# A Minibinder at the Strand Edge of an AsnC Family Regulator

An arginine, charged and flexible among a run of leucines, projected from a helix beside an exposed β-strand. Together, helix and strand formed the binding site on the target, an AsnC family transcriptional regulator from Skermanella stibiiresistens. All structures and outcomes described here were computed, not measured.

Target sequence: MLSILQGEGRVTNIDLAERIGMAPSPCLRHVKALEADGVIEGYSARLNRRALGFGVLAFVQINLSQHTDDSVERFTEALGRLSEVTECYAVTGDFDYLLRVVARDLDDLGESVLRRLLRLPGVKDVRSTIVLDVVKNAPPVPLV

Starting binder: SNARYGLDIYPEGDREVVVVRVTKAELREIRENPGSRIARRGAEILRELLAYLARNPPSVIPRFTVVPDNEN

The two are predicted to dock like this:
Amino acid sequence: MLSILQGEGRVTNIDLAERIGMAPSPCLRHVKALEADGVIEGYSARLNRRALGFGVLAFVQINLSQHTDDSVERFTEALGRLSEVTECYAVTGDFDYLLRVVARDLDDLGESVLRRLLRLPGVKDVRSTIVLDVVKNAPPVPLV
Amino acid sequence: SNARYGLDIYPEGDREVVVVRVTKAELREIRENPGSRIARRGAEILRELLAYLARNPPSVIPRFTVVPDNEN
Repeated sequence: MLSILQGEGRVTNIDLAERIGMAPSPCLRHVKALEADGVIEGYSARLNRRALGFGVLAFVQINLSQHTDDSVERFTEALGRLSEVTECYAVTGDFDYLLRVVARDLDDLGESVLRRLLRLPGVKDVRSTIVLDVVKNAPPVPLV
Repeated sequence: SNARYGLDIYPEGDREVVVVRVTKAELREIRENPGSRIARRGAEILRELLAYLARNPPSVIPRFTVVPDNEN
């Protein structure tokens, strides 16, 4: 059930039930239970960023000048308003945050995206690494 | 192993310094294996980064840096 849903979010309940050898009514109840239990967090389309004009993918390292709770809160609030930042992780090591960032092209990355990141509250410096190629793009959760 | 092609940005006075960063290993790949997929994609990105710097945006101080390879 979960492997089909993770790969085919638009599968109908009738088709899902048929594939797993279950009647449609108990199949629907099981799916609803997985949603209610939080095992299924939601459904979304996966979009082709290049087809939508985002030709650049980069990972961005952020350092903050200060690490007080107040400074962190100001930074994360302001970061949340930047739609080009698709993921943000607080990390261990020599920098504070790792971001996944999309941009139209390298000019947009430099002139717009990275400069807006640098101007966020408390940001000391910004370092980006441009993705050459996506070598593996598997489902996010391995299933048994 | 090494840092890949990148743009770094930091403030300097009322302007910003933008650094195009490349490793020696990345430049070697372009020179020694120019037909490979990795070298072709790297060369395309490097060309676009250099074109960005050549436009010399008025609020930016452009820099180009070749960083040493890390040991493995």

The 72-residue binder paired its first strand with the target's Val126 to Ile130 and laid its second helix against the target helix bearing that arginine, Arg115. Residues numbered above 100 are always the target's. Each round was compared with the working design, the best variant up to that point.

## Round 1: I9V

Binder Ile9, on the first strand, touched Leu114, Arg115 and Leu118 and paired its backbone with Val126. With valine, predicted affinity was lower. No reliable model of the complex emerged, so one can only infer that the shorter side chain reached the target helix poorly.

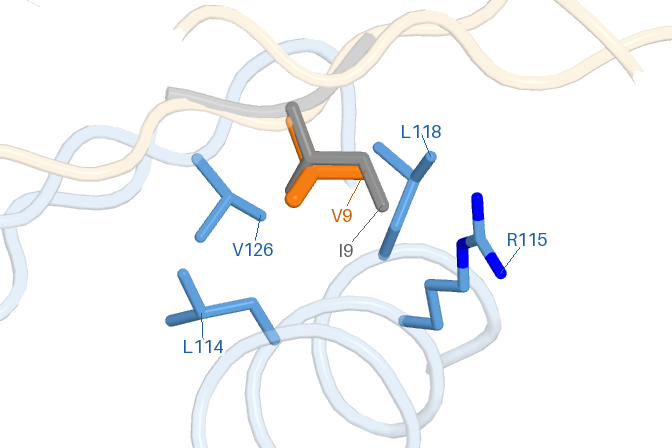
I9V beside Leu114, Arg115, Leu118 and Val126, with the old side chain gray, the new one orange and target residues blue. In every panel, a dashed line is a polar contact in that particular model; a bond that most other predictions lack is treated as absent in the text.

## Round 2: R41L

On the binder's second helix, Arg41 hydrogen-bonded to the Leu132 backbone but lay near the like-charged target Arg50. Leucine left predicted affinity about the same and was not kept. It rested against Asp133, and relief from repulsion may have offset the lost bond.

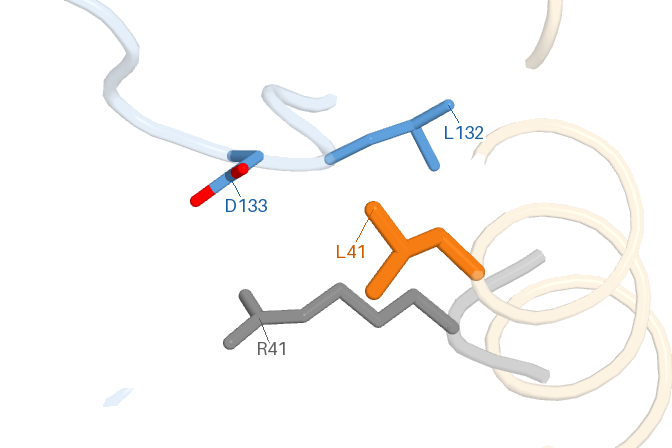
R41L with target Leu132 and Asp133.

## Round 3: R55N

Farther along that helix, binder Arg55 formed a salt bridge with Asp107. Predicted affinity hardly moved with asparagine, and arginine stayed. Asn55 made no lasting contact, suggesting that the bridge contributed little, as is common for ion pairs exposed to water.

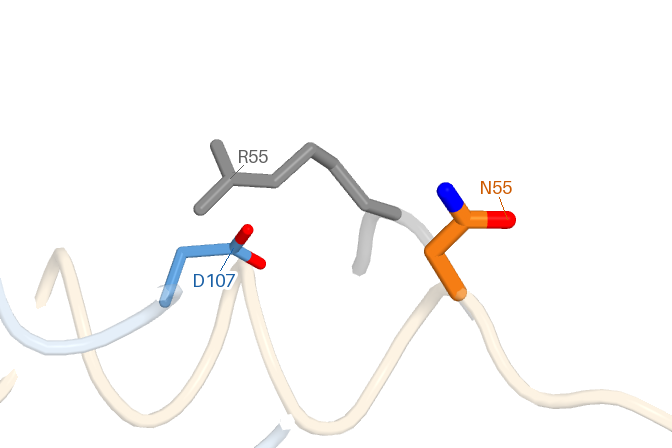
R55N with target Asp107.

## Round 4: N56Q

Binder Asn56, in the loop after the second helix, had no stable hold on the target. Glutamine gave higher predicted affinity and entered the working design. Its extra methylene apparently brought the amide within reach of Arg115, to which both Gln56 and binder Tyr52 now hydrogen-bonded.

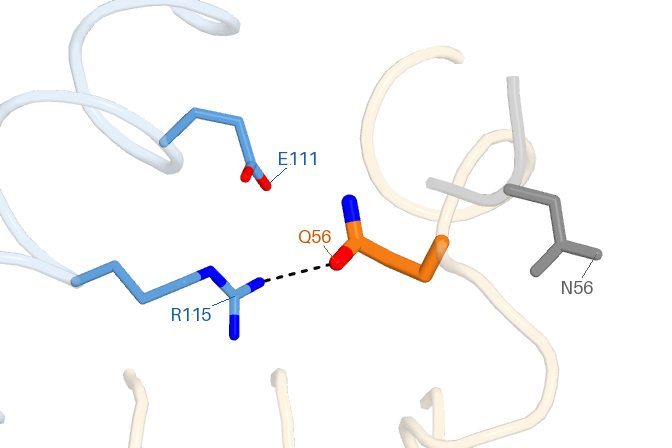
N56Q with target Glu111 and Arg115.

## Round 5: L7M

Leu7, on the binder's first strand, touched Leu114 and hydrogen-bonded through its backbone to Ser128. Methionine made little difference to predicted affinity and was set aside. It preserved those contacts and added Leu109, a gain perhaps balanced by binder Asp8 losing its bond to Ser128.

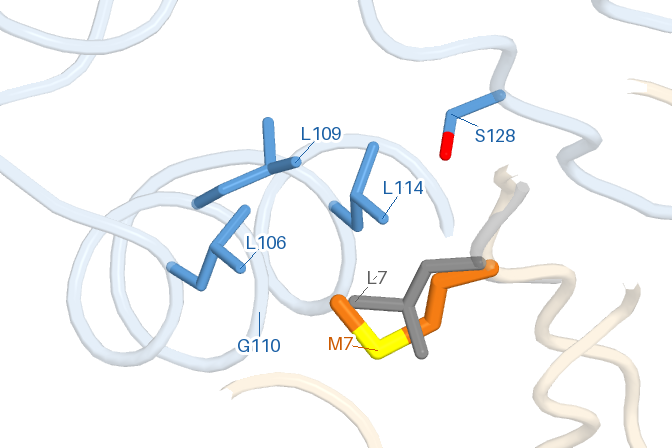
L7M with target Leu109, Leu114 and Ser128.

## Round 6: E16Y and R41W

Binder Glu16, on the second strand, formed a salt bridge with Arg115 and touched Leu118, while binder Arg41 lay against Leu132. Predicted affinity was lower for the double substitution. Tyr16 retained only the Leu118 contact, Trp41 met Asp133, and binder Tyr52 lost its bond to Arg115. Depriving that arginine of partners was a plausible cause, though neither substitution was tested alone.

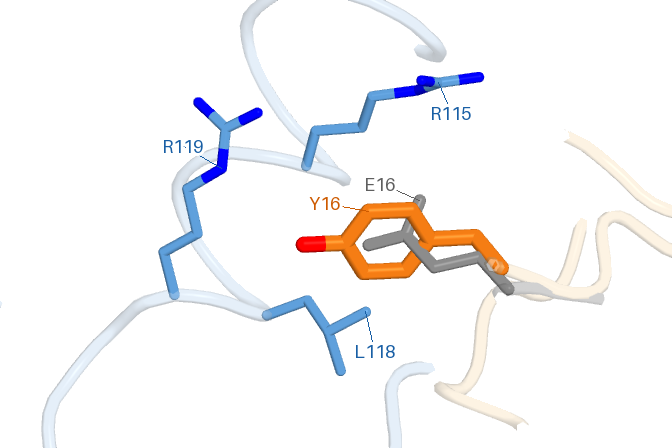
E16Y with target Arg115, Leu118 and Arg119.

## Round 7: R21Y

Arg21, on the binder's second strand, lay against Arg127 despite their like charges and hydrogen-bonded to the Ser128 backbone. Tyrosine lowered predicted affinity. It kept both contacts and removed the repulsion, so the contacts did not explain the result.

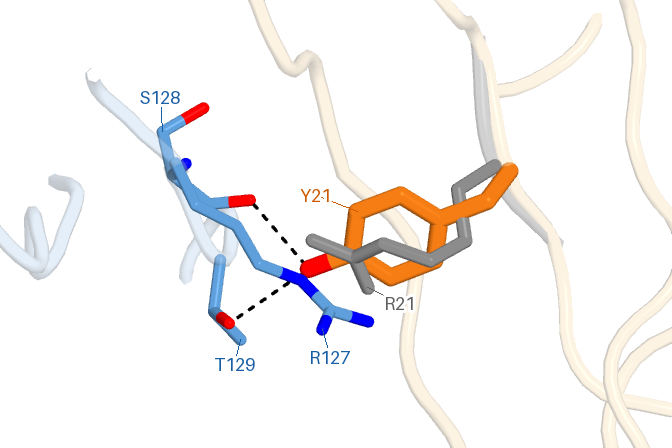
R21Y with target Arg127, Ser128 and Thr129.

## Round 8: E48Q

From the second helix, binder Glu48 leaned on Leu106. Predicted affinity was essentially unchanged with glutamine, which was not adopted. The contact persisted, probably because it relied on the methylene groups common to both side chains.

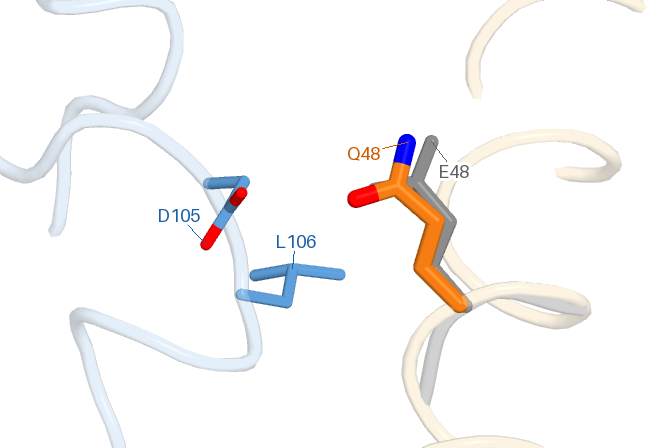
E48Q with target Asp105 and Leu106.

## Round 9: G42L and R55H

In the same helix, binder Gly42 grazed Leu132 and binder Arg55 paired with Asp107. Together the substitutions gave lower predicted affinity. Leu42 pressed against Leu132, binder Ile45 lost its contact there, and His55 found no regular partner. Since losing the salt bridge had been tolerated earlier, crowding at position 42 was a reasonable but unproven explanation.

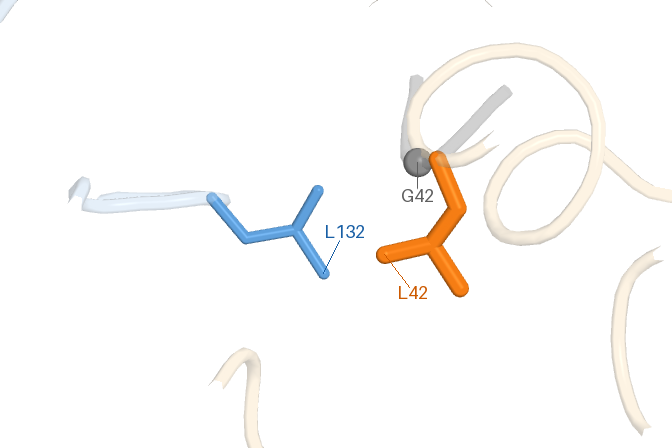
G42L with target Leu132.

## Round 10: D8W

Binder Asp8, on the first strand, formed a salt bridge with Arg127 and a hydrogen bond to the Ser128 backbone. Predicted affinity fell with tryptophan. The ring touched Arg127 but supplied neither polar interaction, and binder Arg21 lost its packing on Arg127 and its bond to Ser128. The carboxylate may have held the two arginines together.

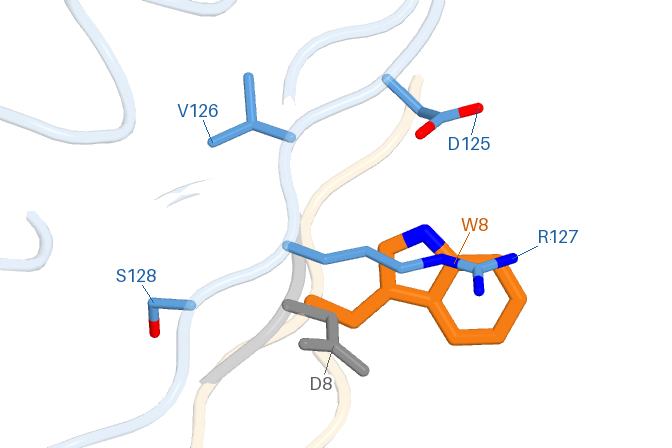
D8W with target Asp125, Val126, Arg127 and Ser128.

## Round 11: D8M

The same aspartate, with its links to Arg127 and Ser128, was next replaced by methionine. This variant also had lower predicted affinity. Met8 touched Arg127, but the same interactions disappeared as with tryptophan. That a slim, flexible side chain behaved like a large ring pointed to the missing carboxylate more than to bulk.

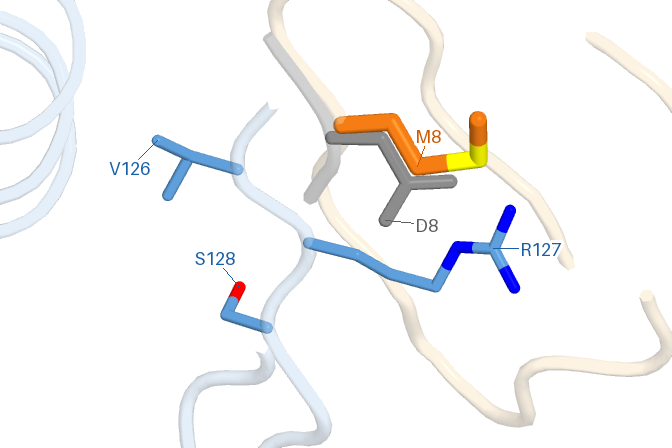
D8M with target Val126, Arg127 and Ser128.

## Round 12: G6S and Y52S

Binder Gly6, on the first strand, brushed Ser128 and Thr129. On the second helix, Tyr52 covered Asp107, Gly110 and Glu111 and hydrogen-bonded to Glu111 and Arg115. With two serines, predicted affinity was lower. Ser6 made only glancing contact, Ser52 offered just a bond to Asp107, and binder Asp8 and Arg21 released Ser128. Losing the ring over Gly110 may have mattered, but so may a disturbed strand.

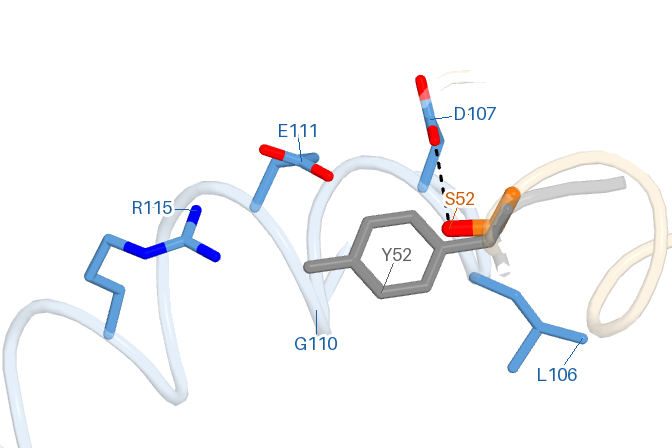
Y52S with target Asp107, Gly110, Glu111 and Arg115.

## Round 13: Y5I and I9M

On the binder's first strand, Tyr5 touched Leu132 and Ile9 touched Leu114, their backbones pairing with Ile130 and Val126, respectively. Predicted affinity was higher, and both substitutions joined the working design. The pairing survived, Ile5 gave up Leu132, and Met9 extended across Gly110, Leu114 and Arg115. A benefit from longer reach would agree with the valine result, although the two substitutions' effects could not be separated.

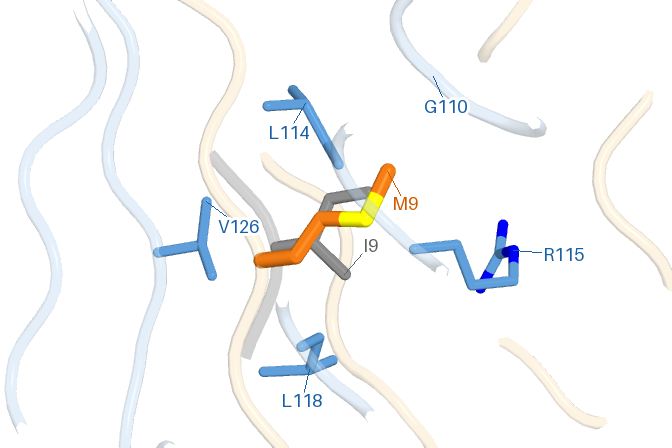
I9M with target Gly110, Leu114, Arg115 and Val126.

## Round 14: R4H

Binder Arg4, in the loop before the first strand, by now only skimmed Leu132. Histidine raised predicted affinity and was carried forward. It settled against Thr129, where a compact ring may have fitted better than a long, mobile cation.

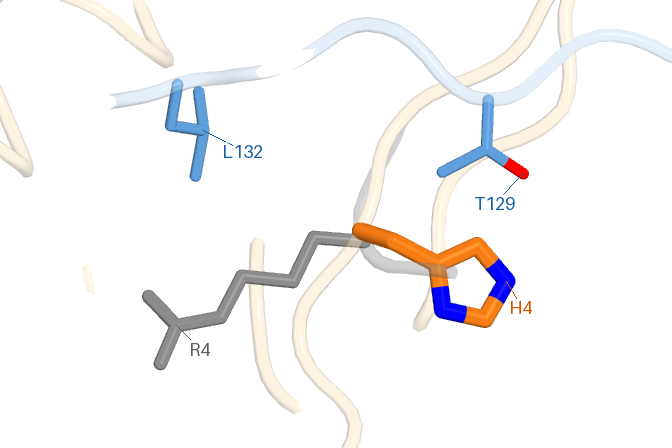
R4H with target Thr129 and Leu132.

## Round 15: Y52F

Binder Tyr52 still covered Asp107, Gly110 and Glu111 and hydrogen-bonded to Glu111 and Arg115. Removing its hydroxyl left predicted affinity much the same, and tyrosine remained in the working design. Phe52 lost the bonds but kept the packing, implying that the ring did most of the work.

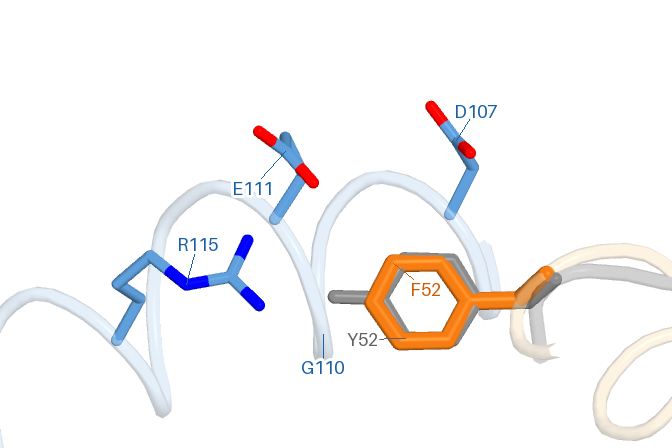
Y52F with target Asp107, Gly110, Glu111 and Arg115.

## Round 16: E26W

Glu26, on the binder's first helix, scarcely reached Leu132. The tryptophan variant had lower predicted affinity. Its ring made fuller contact with Leu132, which left the decline without an evident cause at the interface.

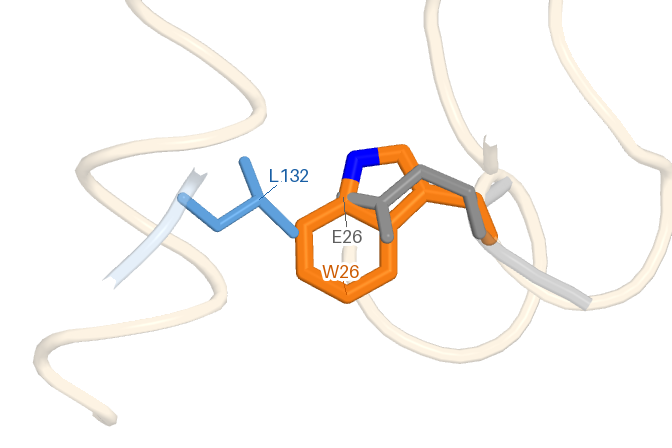
E26W with target Leu132.

## Round 17: G42E and Q56H

Binder Gly42 lay at the edge of Leu132, and binder Gln56 hydrogen-bonded to Arg115. Replacing both lowered predicted affinity. Glu42 met Leu132, His56 had no lasting partner, and the second helix lost contacts with target Gly55, Ile130 and Asp133. A displaced helix, the missing bond to Arg115, or both could have been responsible.

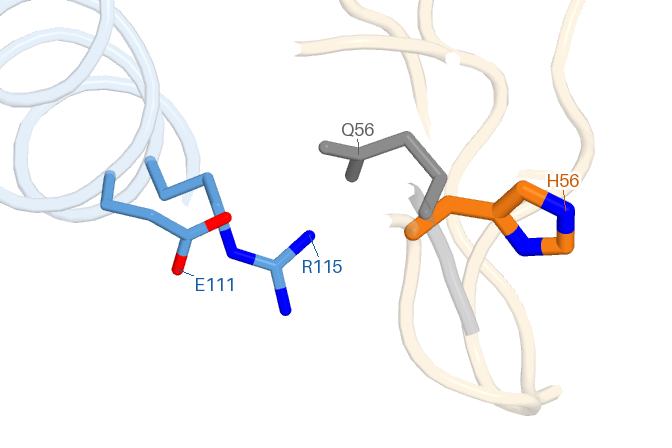
Q56H with target Glu111 and Arg115.

## The design with R4H, Y5I, I9M and N56Q

The best of the series was the working design from round 14. Its predicted affinity was far higher than the starting binder's, and its interface was modelled with confidence.

Final binder: SNAHIGLDMYPEGDREVVVVRVTKAELREIRENPGSRIARRGAEILRELLAYLARQPPSVIPRFTVVPDNEN

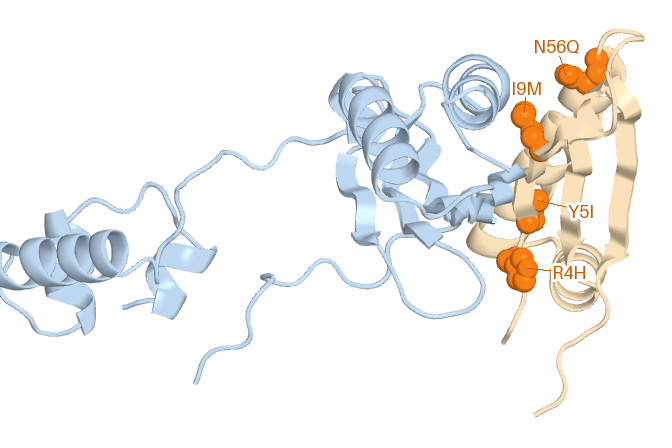
The whole final complex, with the target pale blue, the binder pale orange and side chains that differ from the start as orange spheres.

## What the predictions favored

The predictions favored a binder strand paired with target Ile130, Ser128 and Val126 through positions 5, 7 and 9. Leucine or methionine served at 7, while methionine at 9, tested together with isoleucine at 5, reached across the target helix. Histidine was preferred at 4, and aspartate at 8 with arginine at 21 suited target Arg127 and Ser128.

Along the target helix, the preferred arrangement placed an aromatic ring at binder position 52 over Gly110 and gave Arg115 polar partners, glutamate at 16 and glutamine at 56. Binder Ile45 and Leu49, never varied, provided hydrophobic cover for Leu106 and Ile130. The charges at 41, 48 and 55 each appeared dispensable.

The predictions argued against shortening position 9, removing the carboxylate at 8, or placing tyrosine at 21 or tryptophan at 26. On the weaker evidence of paired substitutions, they also disfavored enlarging binder Gly42, losing the ring at 52, and taking away Arg115's partners at 16 and 56.